The target is a DUF3224 domain-containing protein from Cytophagales.

Target sequence: MAVVGCTEDEKEFIGFVGDYLGNTNSLNPAVTRAMKMTITSEGNPVVGSYTLSGGGTNDAGTVSGSVLGLILDLKFKSNVGGPTYTFSGNIGDENATVKGTMSGMEAGKTVTYTVDLKKK

Starting minibinder: DNFVGLDPEALKDDNSYLIGVFKLKDMLLVLHAFKYKGKIYLHVALQPLSDDAEVTDEVIDSTVDYLSKEYGMKKESVRKISDNMIIMEKDN

All structures and binding effects here are computed, not measured.

## Variant 1

The Y17F+Q47E variant is predicted to associate less readily than the starting binder, which remains the working design. Without its hydroxyl, binder residue 17 only grazes target K99. E47 keeps a hydrogen bond to the target backbone at T112 but loses the one at N28. Either loss could matter.

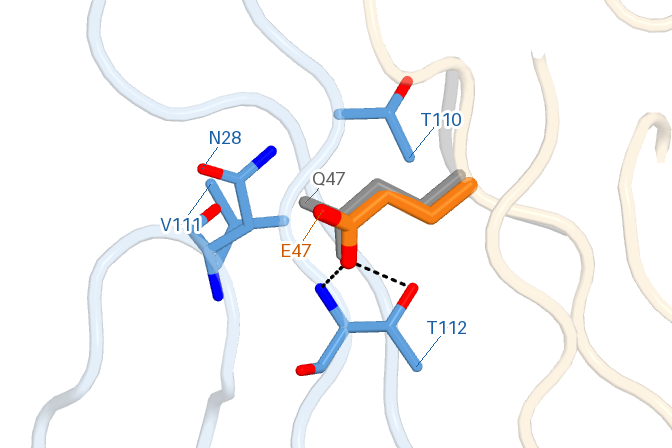
Q47E beside target N28 and T110 to T112, with the old side chain gray, the new one orange and target residues blue. In every panel, a dashed line is a polar contact in that particular model; only those that persist from model to model count as bonds in the text.

## Variant 2

H43N+L46K is expected to leave binding much weaker. Binder H43 hydrogen-bonds to target S88, N90 and the G89 backbone, whereas N43 only skims this patch in a different pose. Binder residue 46 loses its faint contact with target T110. Neither mutation can be blamed alone.

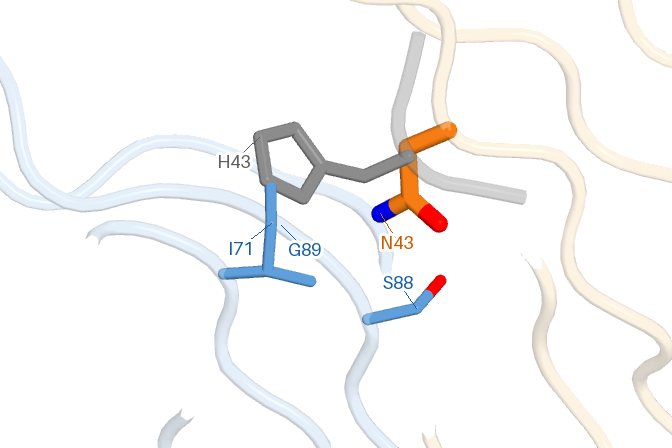
H43N near target I71, S88 and G89, with the old binder overlaid on the variant's pose.

## Variant 3

For Y17Q+Q47V, predicted binding deteriorates sharply. Binder Q17 only brushes target K99 and its neighbours. V47 still touches target T112, but its hydrocarbon side chain cannot replace glutamine's hydrogen bonds to the backbone. Packing by binder I19, V21 and V30 also disappears.

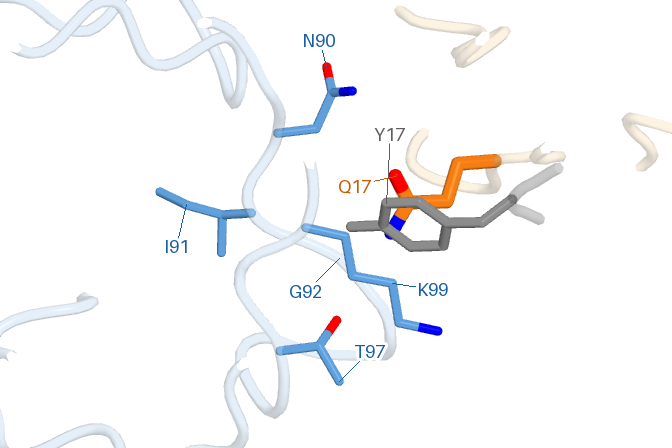
Y17Q near target N90, G92, T97 and K99.

## Variant 4

With I19Y+H43D, the binder's modelled hold tightens. Y19 keeps isoleucine's contact with target T114 and adds hydrogen bonds to the target backbone at G100 and V115. The smaller D43 gives up most of histidine's contacts but still bonds to target S88.

Tyrosine's reach and hydroxyl plausibly help, although neither change is isolated. Both enter the working design.

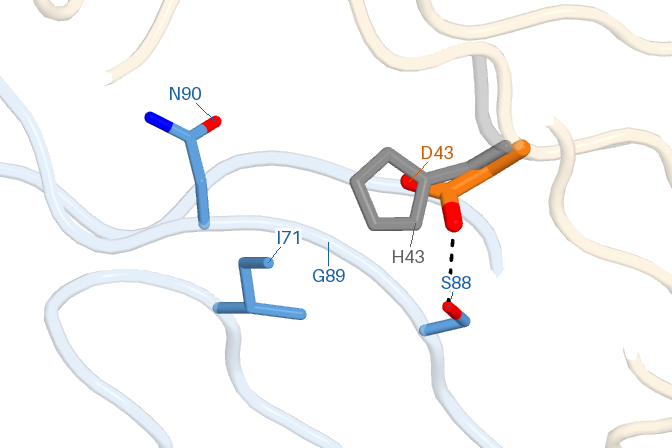
H43D beside target I71, S88, G89 and N90.

## Variant 5

The V30E+T63V variant is predicted to bind less readily than the new working design. Binder residue 30 trades packing against target T112 for a hydrogen bond, while Y19 loses its bonds to the target backbone. The longer, charged glutamate may disturb the adjacent strand. Binder helix position 63 has no lasting target contact in either form.

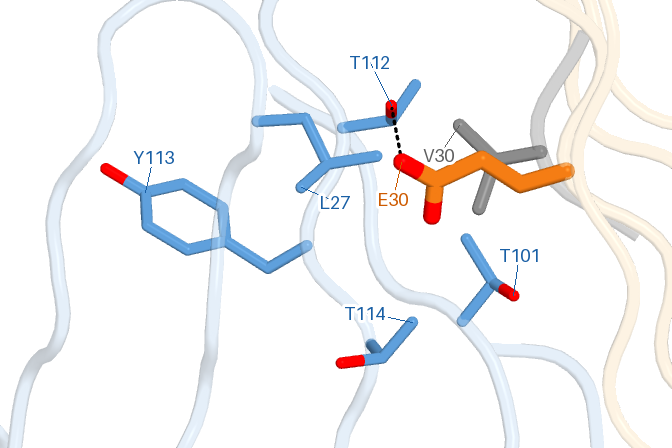
V30E near target L27, T101, T112 and T114.

## Variant 6

F34T+I81Y probably leaves the binder far less tightly bound, as the prediction finds no reliable pose. Beforehand, binder F34 rests against target I71 and N90, and binder I81 against target S88. Shrinking one side chain and enlarging the other could spoil the fit, but there are no trustworthy new contacts to check.

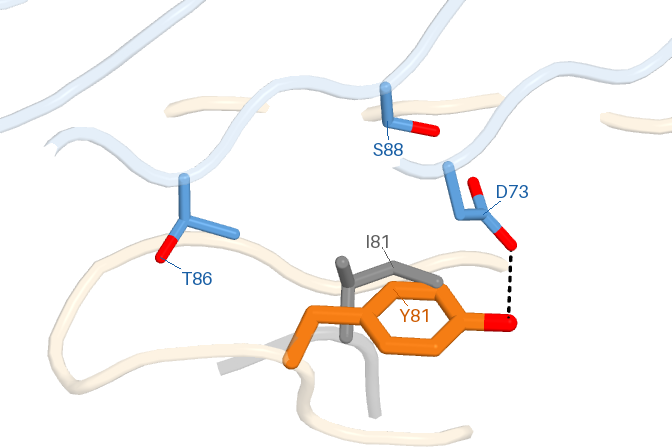
I81Y near target D73, T86 and S88.

## Variant 7

For L49D+I81T, computed binding falls steeply. D49, in a binder loop, turns a glancing contact with target N28 into a hydrogen bond. The smaller T81, however, scarcely reaches target S88. Lost isoleucine packing, or the cost of stripping water from aspartate, may outweigh the new bond.

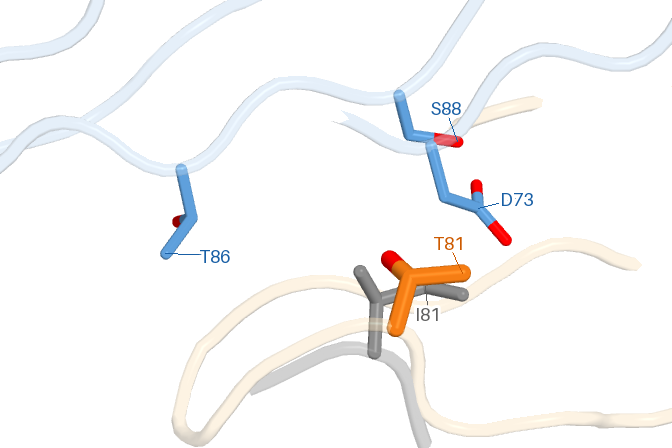
I81T near target D73, T86 and S88.

## Variant 8

With A45Y+D51K, the hold is expected to loosen greatly, and no dependable pose emerges. Binder A45 sits against target T112, where tyrosine may not fit. Binder D51 forms a salt bridge with target K109, so lysine would replace an attraction with like charges.

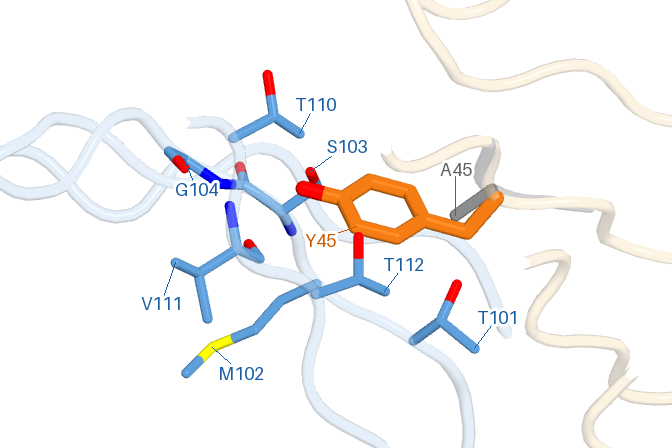
A45Y overlaid on the earlier pose, near target T101 to G104 and T110 to T112.

## Variant 9

The L24D+E70K variant is predicted to associate more readily and becomes the working design. Neither binder loop position 24 nor helix position 70 consistently touches the target, before or after, so direct contacts do not explain the gain.

Elsewhere, binder Y17 takes over from Y19 in bonding to the target G100 backbone, and binder N15 replaces Y17 against target K99.

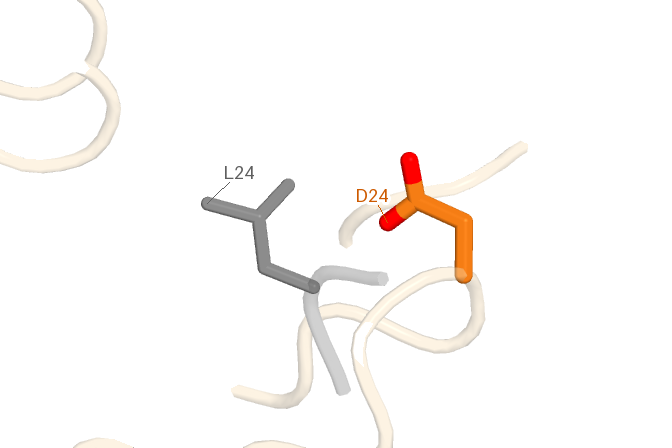
L24D with the old binder overlaid on the variant's pose and no target residue close enough to draw.

## Variant 10

V30N+Y41H is expected to leave binding about as tight, and the working design stays unchanged. Binder N30 preserves packing against target T112 and adds a hydrogen bond, while H41 keeps a ring against target I71. Retaining both contacts may explain the tolerance, even though binder Y17 lets go of target D116.

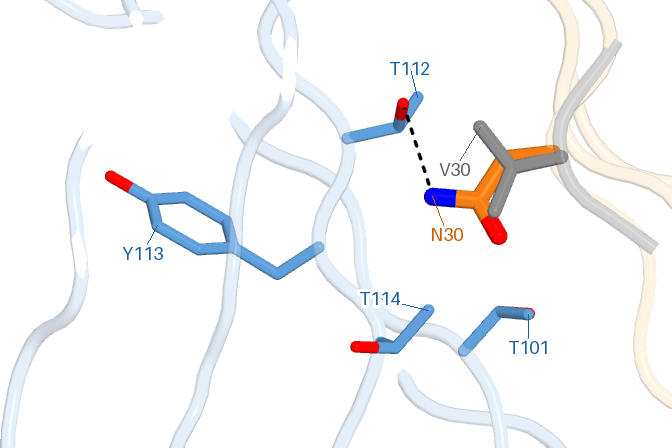
V30N near target T101 and T112 to T114.

## Variant 11

For Y41R+L46H, modelled binding worsens greatly. R41 keeps the contact with target I71 and adds a salt bridge to target D73 and a hydrogen bond to S88. Binder H46, like leucine, hardly meets the target. Meanwhile, binder Y17 loses its grip on target G100, so the attractive local contacts come with losses elsewhere.

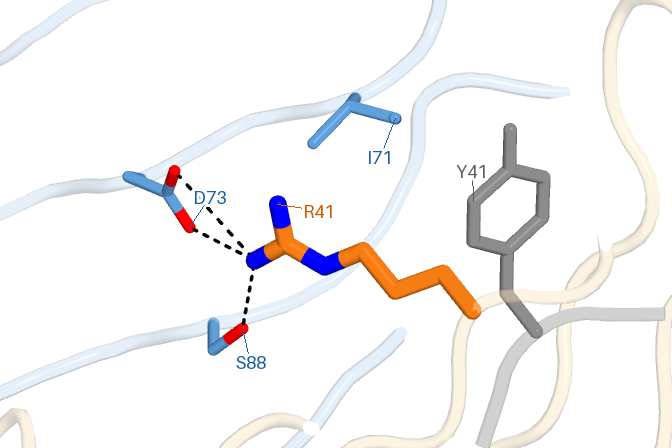
Y41R beside target I71, D73 and S88.

## Variant 12

Y17H+L46N is predicted to leave binding far weaker, with no convincing pose. In the working design, Y17 hydrogen-bonds to target D116 and the backbone of G100 and V115, a network that histidine is probably too short to reproduce. Binder L46 makes little target contact but may support its own strand.

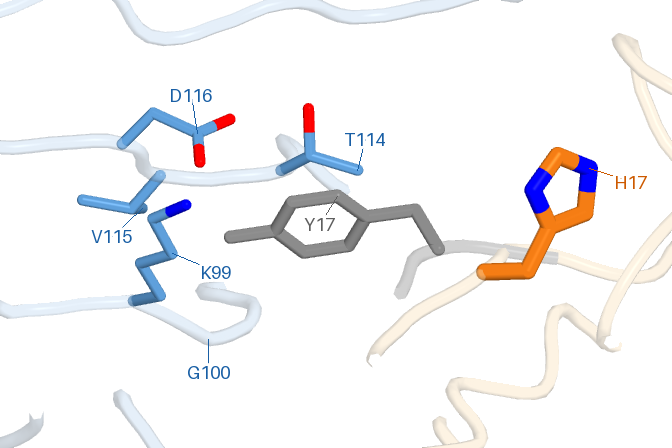
Y17H overlaid on the earlier pose, near target G100, T114, V115 and D116.

## Variant 13

The D43A+R79P variant is computed to associate much less readily and cannot be placed reliably. Alanine cannot make aspartate's hydrogen bond to target S88. Binder R79 only grazes target I71, but proline removes a backbone hydrogen-bond donor and could disrupt the binder's fourth strand.

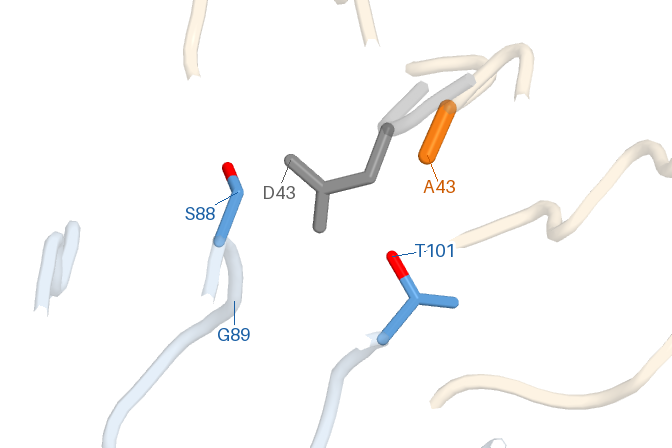
D43A overlaid on the earlier pose, near target S88, G89 and T101.

## Variant 14

Q47M+S82K is expected to leave the binder much more loosely attached, again without a credible pose. Binder Q47 bonds to the target backbone at N28, T110 and T112, using an amide that methionine lacks. Binder K82 brings bulk and charge where a small serine rests against target T86.

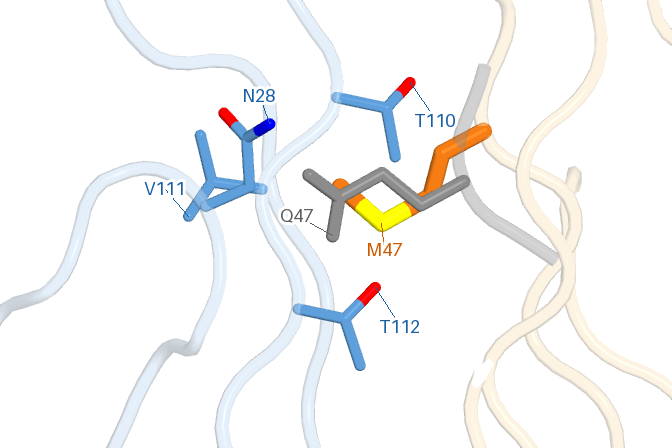
Q47M overlaid on the earlier pose, near target N28 and T110 to T112.

## Variant 15

For A10F+D43E, predicted binding improves, and both mutations join the working design. One methylene longer than aspartate, E43 keeps the bond to target S88 and also reaches the G89 backbone, despite the like charge of target D73 nearby. That reach may help. Binder loop position 10 makes no steady target contact either way, though an indirect effect is possible.

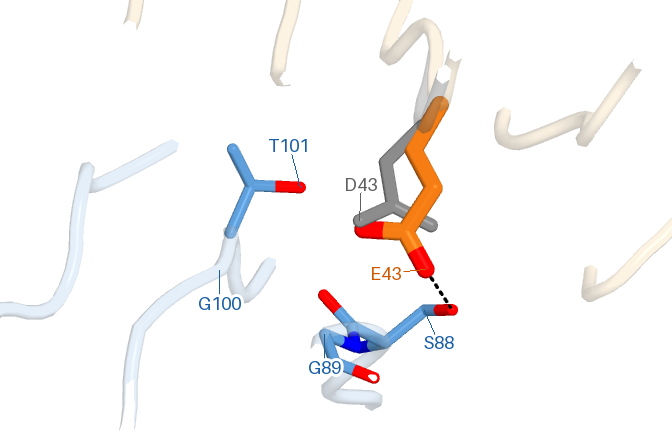
D43E beside target S88, G89, G100 and T101.

## Variant 16

With D14E+E43N, the modelled hold stays about the same, so the working design is kept. N43 loses the bond to target G89 but engages both the side chain and backbone of target S88, without repelling D73. Binder loop residue 14 stays off the interface.

Position 43 therefore seems not to need a charge. The second variant's drop may instead reflect L46K or the different surrounding sequence.

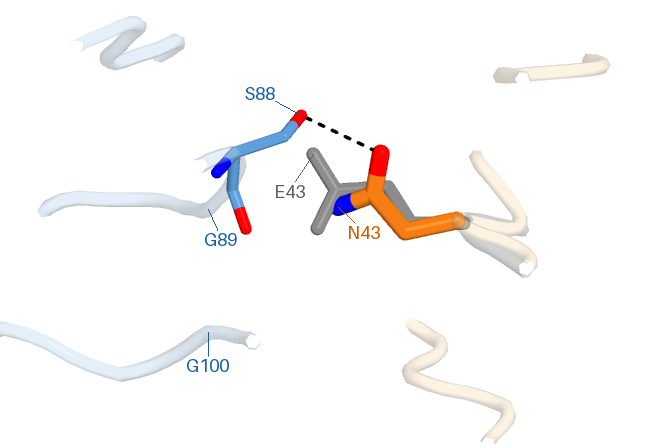
E43N beside target S88, G89 and G100.

## Variant 17

The E43L+Q47H variant is predicted to associate far less readily, in a shifted pose. L43 lies against target I71, S88 and G89 but offers no side-chain hydrogen bonds. H47 loses glutamine's anchors at target N28 and T112, and binder Y17 also loses its bonds to the target backbone.

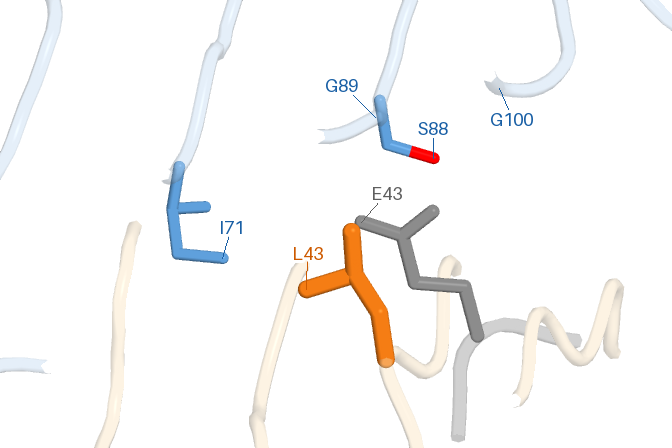
E43L near target I71, S88, G89 and G100.

## What this target wants

The best design is variant 15, which carries A10F+I19Y+L24D+H43E+E70K relative to the start. It is predicted to bind far better than the starting binder, with a confidently modelled interface.

Final sequence: DNFVGLDPEFLKDDNSYLYGVFKDKDMLLVLHAFKYKGKIYLEVALQPLSDDAEVTDEVIDSTVDYLSKKYGMKKESVRKISDNMIIMEKDN

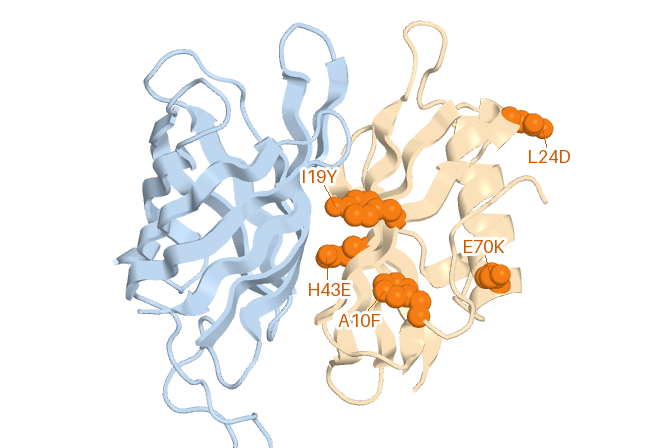
The final complex, with the target pale blue, the binder pale orange and side chains that differ from the start as orange spheres.

The predictions favor a binder sheet whose polar side chains reach the target's backbone. That means tyrosine at 17 for target G100 and V115, and glutamine at 47 for target N28 and T112. Position 43 suits a hydrogen-bonding partner for target S88, with glutamate and asparagine comparable in the final setting.

Around these anchors, they favor keeping rings at binder 34 and 41 against target I71, compact side chains at 30 and 45 against target T112, isoleucine at 81 against target S88, and aspartate at 51 opposite target K109.

They disfavor replacing binder Y17, Q47 or L46, making position 43 nonpolar, enlarging position 45, or putting proline in a strand. Because every mutation comes paired with another, each single-position preference remains an inference.